Engineer: What is the target, and where does the binder sit?

Analyst: It is bacterial ribosome-binding factor A, which helps the small ribosomal subunit mature. The site is a mostly helical surface with an adjoining loop, mixing hydrophobic and charged side chains.

Engineer: The target sequence is: MSARRAERVGEALREALAELLLREVKDPRVNSVTITSVRVTNDLGTAWVRFRCFGDNAAQERCLAGLRSAQRFLRGQLLRKLDLRRTPQLVFEIDHTLPEMERLSRALRDVTPED

The starting binder, a 126-residue nanobody numbered sequentially along its chain, is: QVQLVESGGGSVQAGGSLRLSCAASGNTSSIKVRGWFRQAPGKEREGVAALNLLLGITYYADSVKGRFTVSLDNAKNTVYLQMNSLKPEDTALYYCAAQRSVFLLDFQKEESIDYWGQGTQVTVSA

A model of the two together, with the target as the first chain:
Amino acid sequence: MSARRAERVGEALREALAELLLREVKDPRVNSVTITSVRVTNDLGTAWVRFRCFGDNAAQERCLAGLRSAQRFLRGQLLRKLDLRRTPQLVFEIDHTLPEMERLSRALRDVTPED
Amino acid sequence: QVQLVESGGGSVQAGGSLRLSCAASGNTSSIKVRGWFRQAPGKEREGVAALNLLLGITYYADSVKGRFTVSLDNAKNTVYLQMNSLKPEDTALYYCAAQRSVFLLDFQKEESIDYWGQGTQVTVSA
Repeated sequence: MSARRAERVGEALREALAELLLREVKDPRVNSVTITSVRVTNDLGTAWVRFRCFGDNAAQERCLAGLRSAQRFLRGQLLRKLDLRRTPQLVFEIDHTLPEMERLSRALRDVTPED
Repeated sequence: QVQLVESGGGSVQAGGSLRLSCAASGNTSSIKVRGWFRQAPGKEREGVAALNLLLGITYYADSVKGRFTVSLDNAKNTVYLQMNSLKPEDTALYYCAAQRSVFLLDFQKEESIDYWGQGTQVTVSA
């Protein structure tokens, strides 16, 4: 039961954070952010939020700093608008999965065609 | 598009009960909050009760807490409002409403509602 609830809270937070980042956060470092996943602990104390933003690795680091500086604001909005009895602490992480897959795809193409 | 159709309105004496139904049709996959508004004569339309479909949490206006219950039947894609211990002050046109935003407490604002039903009259006589 607690794992199912944590999963549902994660889904709701992903939707909520996407909406807040689009409409309410004006920090220029937070540019075209995609929330790729949210994983919540069973006690609902911590939410790990993975994201990508537009740009290179330096842009990702600037976005991470912007998201961290917005944490208190984001948690306040979640409390006021979503009516969770307990709002998890948000821990933001850059999602490195997609760039890694693209790098591997290019490496495979460079090897294949010469045979 | 989503269509919402209310039923179950009518007249009842104070202390009585009614159950409203709101059947939804169309593509409801984007709907995150469903519930009810009401508008009494000469007053602004107000949020009454809402259910966050993802979290299962509910909101009730202070004036109806403990008397009204919102619930969902997933199989029928139907939201209910059970209204008990009705008072003359509950007399109003009741609207089913649906919201794509996940924010349960925004349901109190008409601006956040994406789809409306046509309304069903509830009349509570003294």

What holds them together?

Analyst: All structures and changes in binding here are computed, not measured. The binder's CDR1 rests Lys32 against target Glu15, while CDR2 brings Leu54, Leu55 and Ile57. In CDR3, Val102 and Phe103 cover a patch including target Ala16 and Leu82, and Leu104 and Leu105 form backbone hydrogen bonds with target Lys81. The reference is always the best design so far.

Engineer: Would Leu105Arg hurt the binder's grip?

Analyst: Yes, it is predicted to weaken binding. Arginine keeps leucine's backbone bond and packing with target Lys81, but loses contact with target Asp83 and forms no salt bridge. Binder Leu55 also leaves target Leu82. The new charge apparently earns nothing to offset the lost packing.

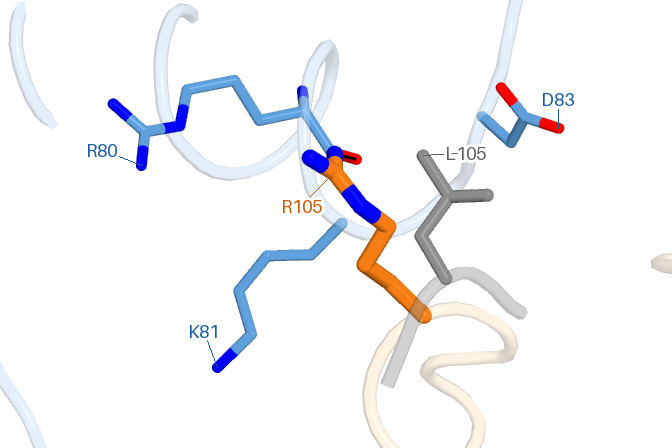
Leu105Arg near target Arg80, Lys81 and Asp83, with the old side chain gray, the new one orange and target residues blue. Only one of the repeated predictions is pictured each time, with dashes for its possible hydrogen bonds; the description keeps to bonds found in a majority of the models.

Engineer: How does Leu55Met/Phe103Tyr/Leu105Lys compare with the reference?

Analyst: Its predicted affinity falls far short, and no reliable pose emerges. In the reference, Leu55 touches target Val9, Ala12 and Leu82, and Phe103 lies against Ala16, Glu19, Leu20, Lys81 and Leu82. Tyrosine's hydroxyl may suit that largely hydrophobic patch poorly, but three simultaneous substitutions leave the cause open.

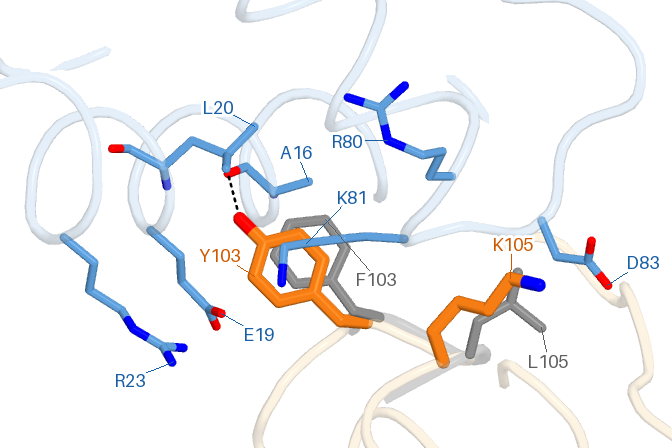
Phe103Tyr and Leu105Lys, with target residues including Ala16, Leu20, Lys81 and Asp83.

Engineer: Would you keep Leu54Phe or drop it?

Analyst: Drop it; predicted binding suffers badly. Leucine sits against target Ala12, whereas the phenylalanine variant has no dependable placement. A rigid ring may be too bulky so close to the helix.

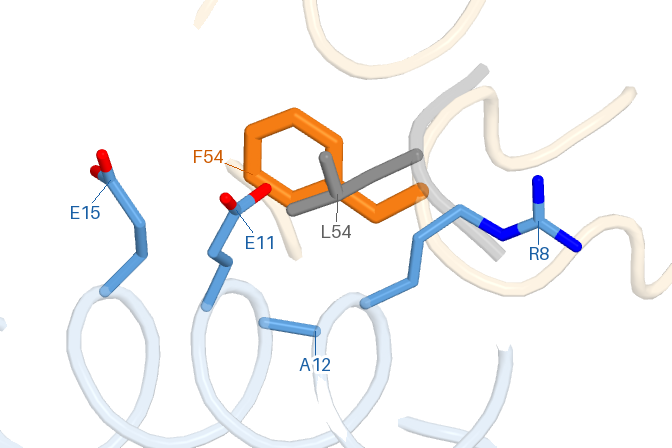
Leu54Phe beside target Arg8, Glu11, Ala12 and Glu15.

Engineer: Leu55Asp: good idea or bad idea?

Analyst: Bad idea; modelled binding drops sharply, and the pose becomes uncertain. Leucine's partners, target Val9, Ala12 and Leu82, are all nonpolar. Aspartate would probably have to shed water there with little compensation.

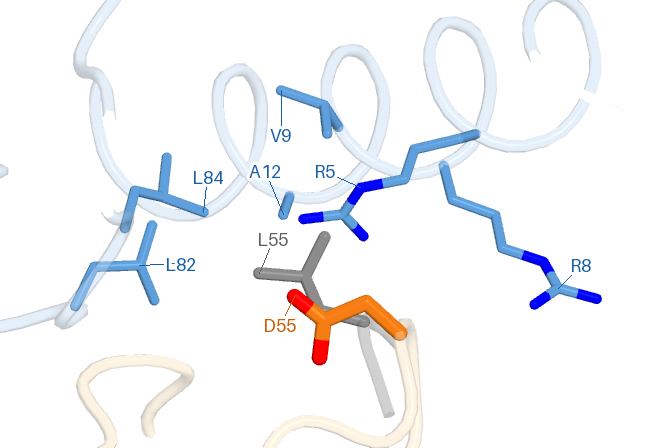
Leu55Asp laid onto the earlier design's pose, near target Val9, Ala12, Leu82 and Leu84.

Engineer: If Gly56Asp/Gln108Arg were the only difference, would binding remain the same?

Analyst: No, it is predicted to increase, so this becomes the reference. Neither original residue has a stable target contact. Now CDR2's Asp56 forms a salt bridge with target Arg8, and binder Leu55 gains a backbone hydrogen bond to target Arg5. CDR3's Arg108 still has no lasting partner. Aspartate looks the likelier contributor, though neither substitution is tested alone.

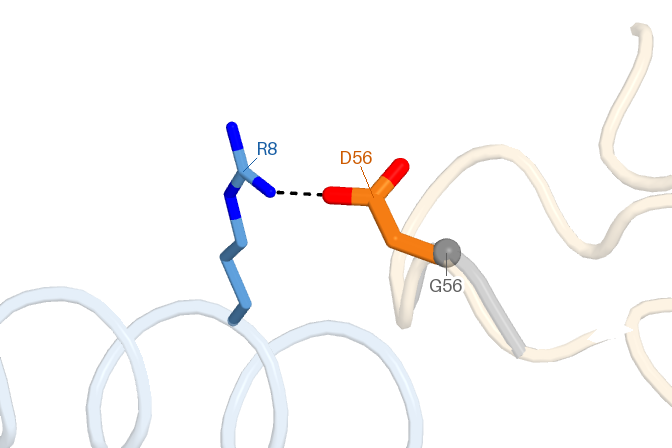
Gly56Asp with target Arg8.

Engineer: State whether Lys32Arg is favourable or unfavourable.

Analyst: Strongly favourable in the prediction, and it is carried forward. Lysine merely rests against target Glu15; arginine keeps that contact and adds a salt bridge. Its longer reach and broad charged tip plausibly meet the carboxylate better. The gain comes even though binder Asp56 loses its bridge to target Arg8.

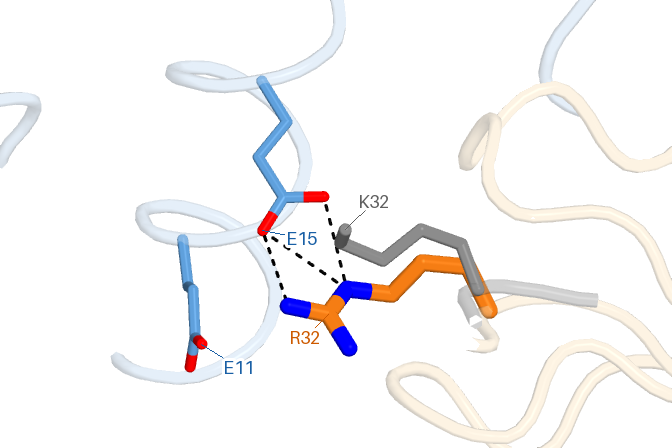
Lys32Arg beside target Glu11 and Glu15.

Engineer: Would Leu105Arg hurt the grip of this new reference?

Analyst: Yes, binding is expected to weaken. Arginine retains the contacts with target Lys81, but gives up leucine's packing on Asp83 and brings its positive charge close to target Arg80. Elsewhere, binder Asp56 and Arg108 gain salt bridges to target Arg8 and Asp83 respectively, evidently without making up the difference.

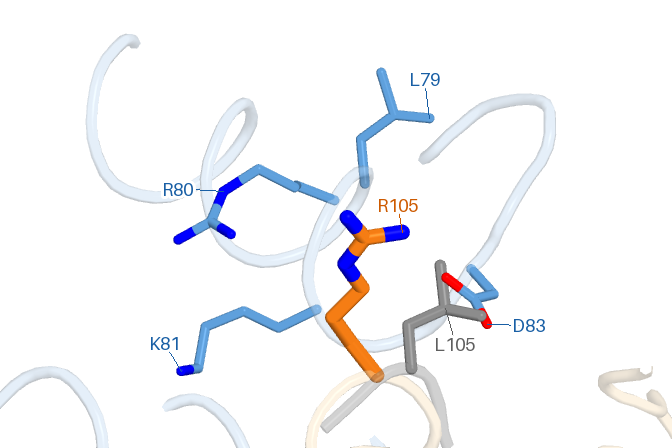
Leu105Arg among target Leu79, Arg80, Lys81 and Asp83.

Engineer: How does Leu55Arg/Leu105Ala compare in affinity?

Analyst: It is predicted to fall well below the reference, with no trustworthy pose. Leu55 by now touches target Leu84 as well as Val9, Ala12 and Leu82, so arginine would put a charge among hydrophobic groups. Alanine offers less surface than Leu105 for target Lys81 and Asp83. Either could contribute.

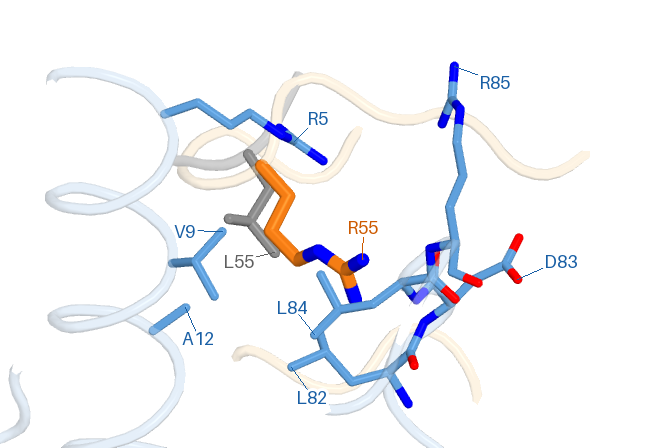
Leu55Arg laid onto the earlier design's pose, with target residues including Arg5, Val9, Leu82 and Leu84.

Engineer: Keep or drop Leu55Met on its own?

Analyst: Drop it; computed binding suffers. Methionine touches the same four hydrophobic target residues, but the backbone hydrogen bond to target Arg5 disappears. Its flexible, unbranched chain seems to fit, though less well than leucine in these surroundings.

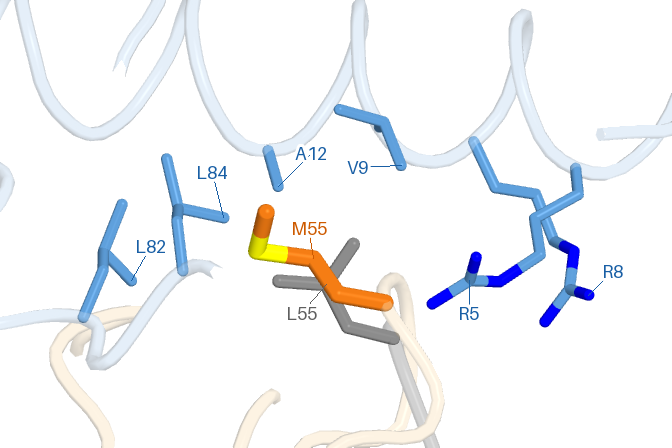
Leu55Met near target Arg5, Val9, Ala12, Leu82 and Leu84.

Engineer: Is Leu55Phe a good idea or a bad one?

Analyst: A bad one; predicted affinity drops steeply, and the binder cannot be placed with confidence. Hydrophobicity alone seems insufficient: the space leucine fills between target Val9, Ala12, Leu82 and Leu84 may not accept a ring.

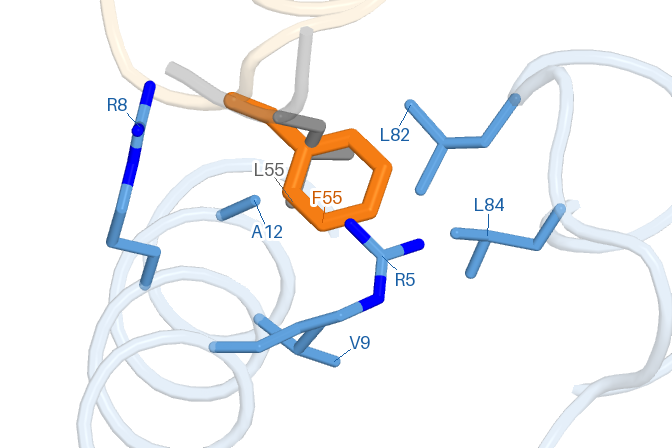
Leu55Phe with target Val9, Ala12, Leu82 and Leu84.

Engineer: With Leu54Ala as the only difference, would binding stay the same?

Analyst: No, a large decrease is predicted. Leucine lies against target Glu11 and Ala12, while alanine only grazes Arg8 and Ala12. Binder Ser101 also loses its hydrogen bond to target Glu19. A methyl group is probably too small to cover this part of the helix.

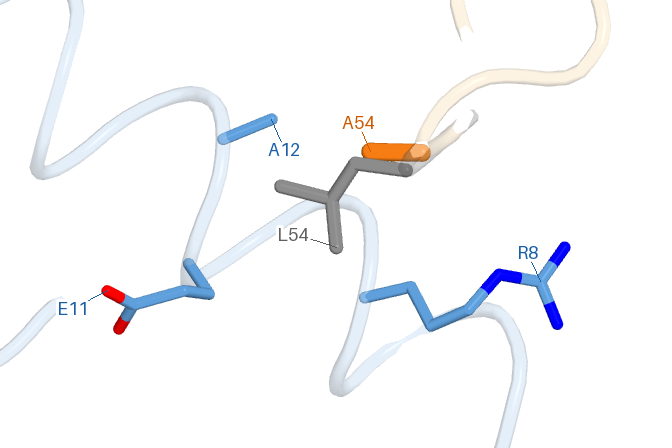
Leu54Ala beside target Arg8, Glu11 and Ala12.

Engineer: Is Leu54Glu favourable or unfavourable?

Analyst: Highly unfavourable by prediction, with no convincing pose. Glutamate would replace leucine's nonpolar contact with a negative charge next to target Glu11. With the ring and the methyl also faring poorly, this position seems to need a medium-sized aliphatic chain.

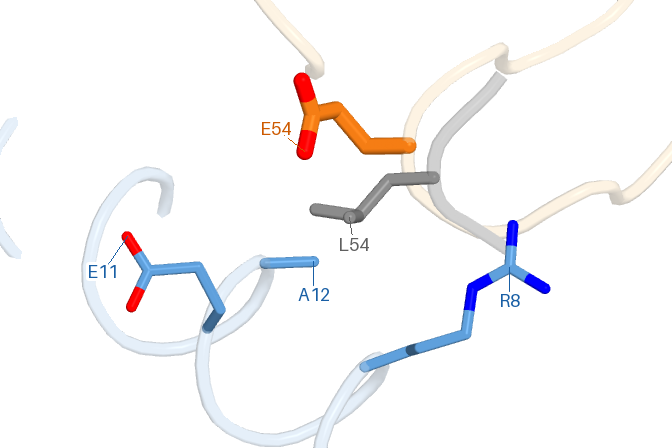
Leu54Glu beside target Arg8, Glu11 and Ala12.

Engineer: Would Leu55Met/Ile57Thr/Leu105Arg hurt the grip?

Analyst: No, it is predicted to improve it, and all three enter the reference. Met55 keeps target Ala12, Leu82 and Leu84, losing Val9 and the bond to Arg5. Ile57 had rested against target Asp83; the smaller threonine only brushes Leu82 and Leu84. Arg105 now forms a salt bridge with Asp83 and lies along Arg80 and Lys81, keeping its backbone bond.

Binder Asp56 also bridges to both target Arg5 and Arg8, while binder Ser101 and Asp106 lose their bonds to target Glu19 and Lys81 respectively. Leu55Met and Leu105Arg each weaken predicted binding alone, so context matters. Threonine may free Asp83 for the arginine, but no variant isolates that.

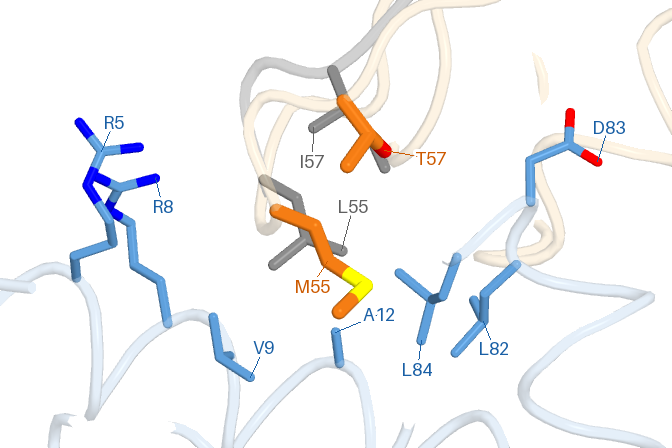
Leu55Met and Ile57Thr, with target residues including Ala12, Leu82, Asp83 and Leu84.

Engineer: How does Asp56Gly/Thr57Ile/Arg108Leu compare with that reference?

Analyst: It falls far short in predicted affinity. Glycine loses the salt bridges to target Arg5 and Arg8, and leucine loses the one Arg108 makes with target Asp83 in this reference. Ile57 packs against target Leu84, and binder Asp106 regains its bridge to target Lys81 but approaches the like-charged Glu19. The lost charge pairs are a plausible cause, though the substitutions cannot be separated.

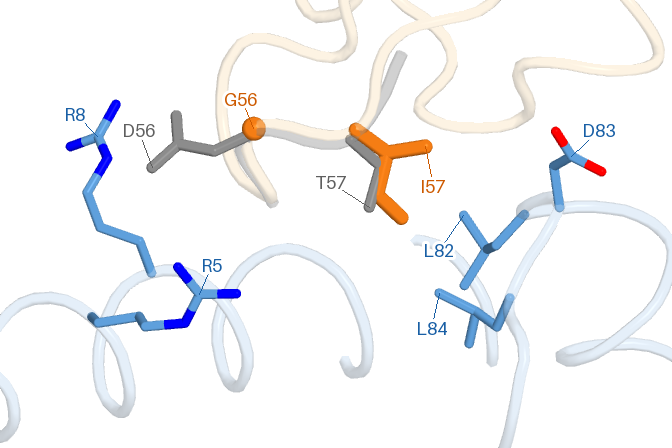
Thr57Ile and Asp56Gly near target Arg5, Arg8, Leu82, Asp83 and Leu84.

Engineer: Would you keep Leu54Phe/Leu104Met/Arg105Pro?

Analyst: Drop it; modelled binding suffers heavily, and no pose is credible. Leu54 here contacts target Arg8, Glu11 and Ala12, and phenylalanine already fares badly alone. Proline lacks both a backbone NH and a charge, threatening position 105's bonds to target Lys81 and Asp83. The effect of replacing Leu104, which also contacts those two, is unresolved.

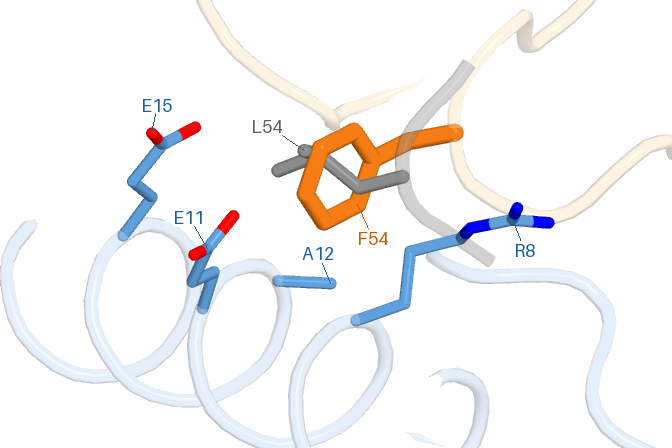
Leu54Phe with target Arg8, Glu11, Ala12 and Glu15.

Engineer: Phe103Glu/Arg105Lys: good idea or bad?

Analyst: Bad; expected affinity plunges, and the placement is again unreliable. Glutamate removes the ring covering target Ala16, Leu20 and Leu82 and would put a negative charge near Glu19. Lysine stays positive but may not reproduce arginine's bridge to target Asp83. The first change looks harsher, although that is an inference.

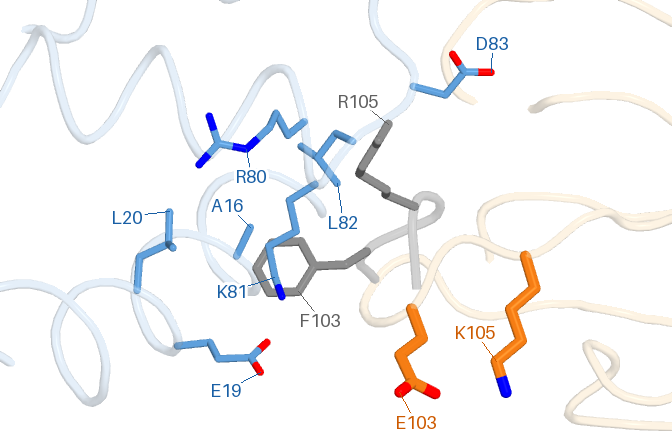
Phe103Glu and Arg105Lys, with target residues including Ala16, Glu19, Leu20, Lys81 and Asp83.

Engineer: Which design is best overall?

Analyst: The one carrying Lys32Arg/Leu55Met/Gly56Asp/Ile57Thr/Leu105Arg/Gln108Arg. It is predicted to bind far better than the start, with a confidently modelled interface.

Its sequence is: QVQLVESGGGSVQAGGSLRLSCAASGNTSSIRVRGWFRQAPGKEREGVAALNLLMDTTYYADSVKGRFTVSLDNAKNTVYLQMNSLKPEDTALYYCAAQRSVFLRDFRKEESIDYWGQGTQVTVSA

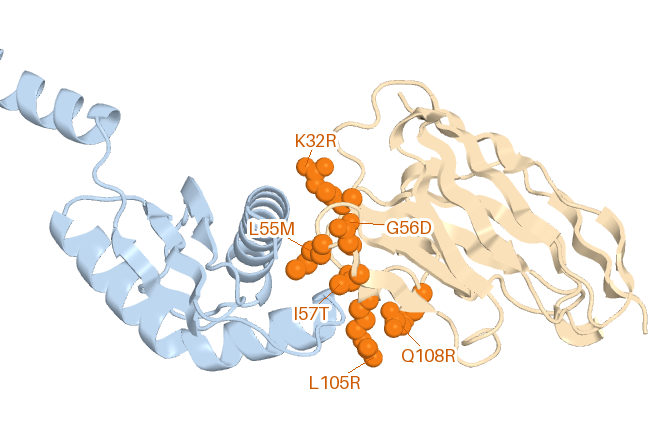
The final complex, target pale blue and binder pale orange, with side chains that differ from the start as orange spheres.

Engineer: So what does this target want from a binder?

Analyst: The predictions favour a hydrophobic centre bordered by matched charges. Binder Leu54 covers the helix at target Ala12, and leucine or, in the right context, methionine at 55 meets target Leu82 and Leu84. Val102 and Phe103 cover the patch around target Ala16, while the backbone at 104 and 105 bonds to target Lys81.

At the edges, they favour binder Arg32 opposite target Glu15, the clearest single gain. Asp56 facing target Arg5 and Arg8, and Arg105 and Arg108 facing target Asp83, are supported only in combinations; Arg105 appears in an improved design only alongside Met55 and Thr57.

They argue against rings or charges at 54 and 55, and against shrinking 54. Replacing Phe103 or putting proline at 105 also looks risky, though the evidence there comes only from combined substitutions.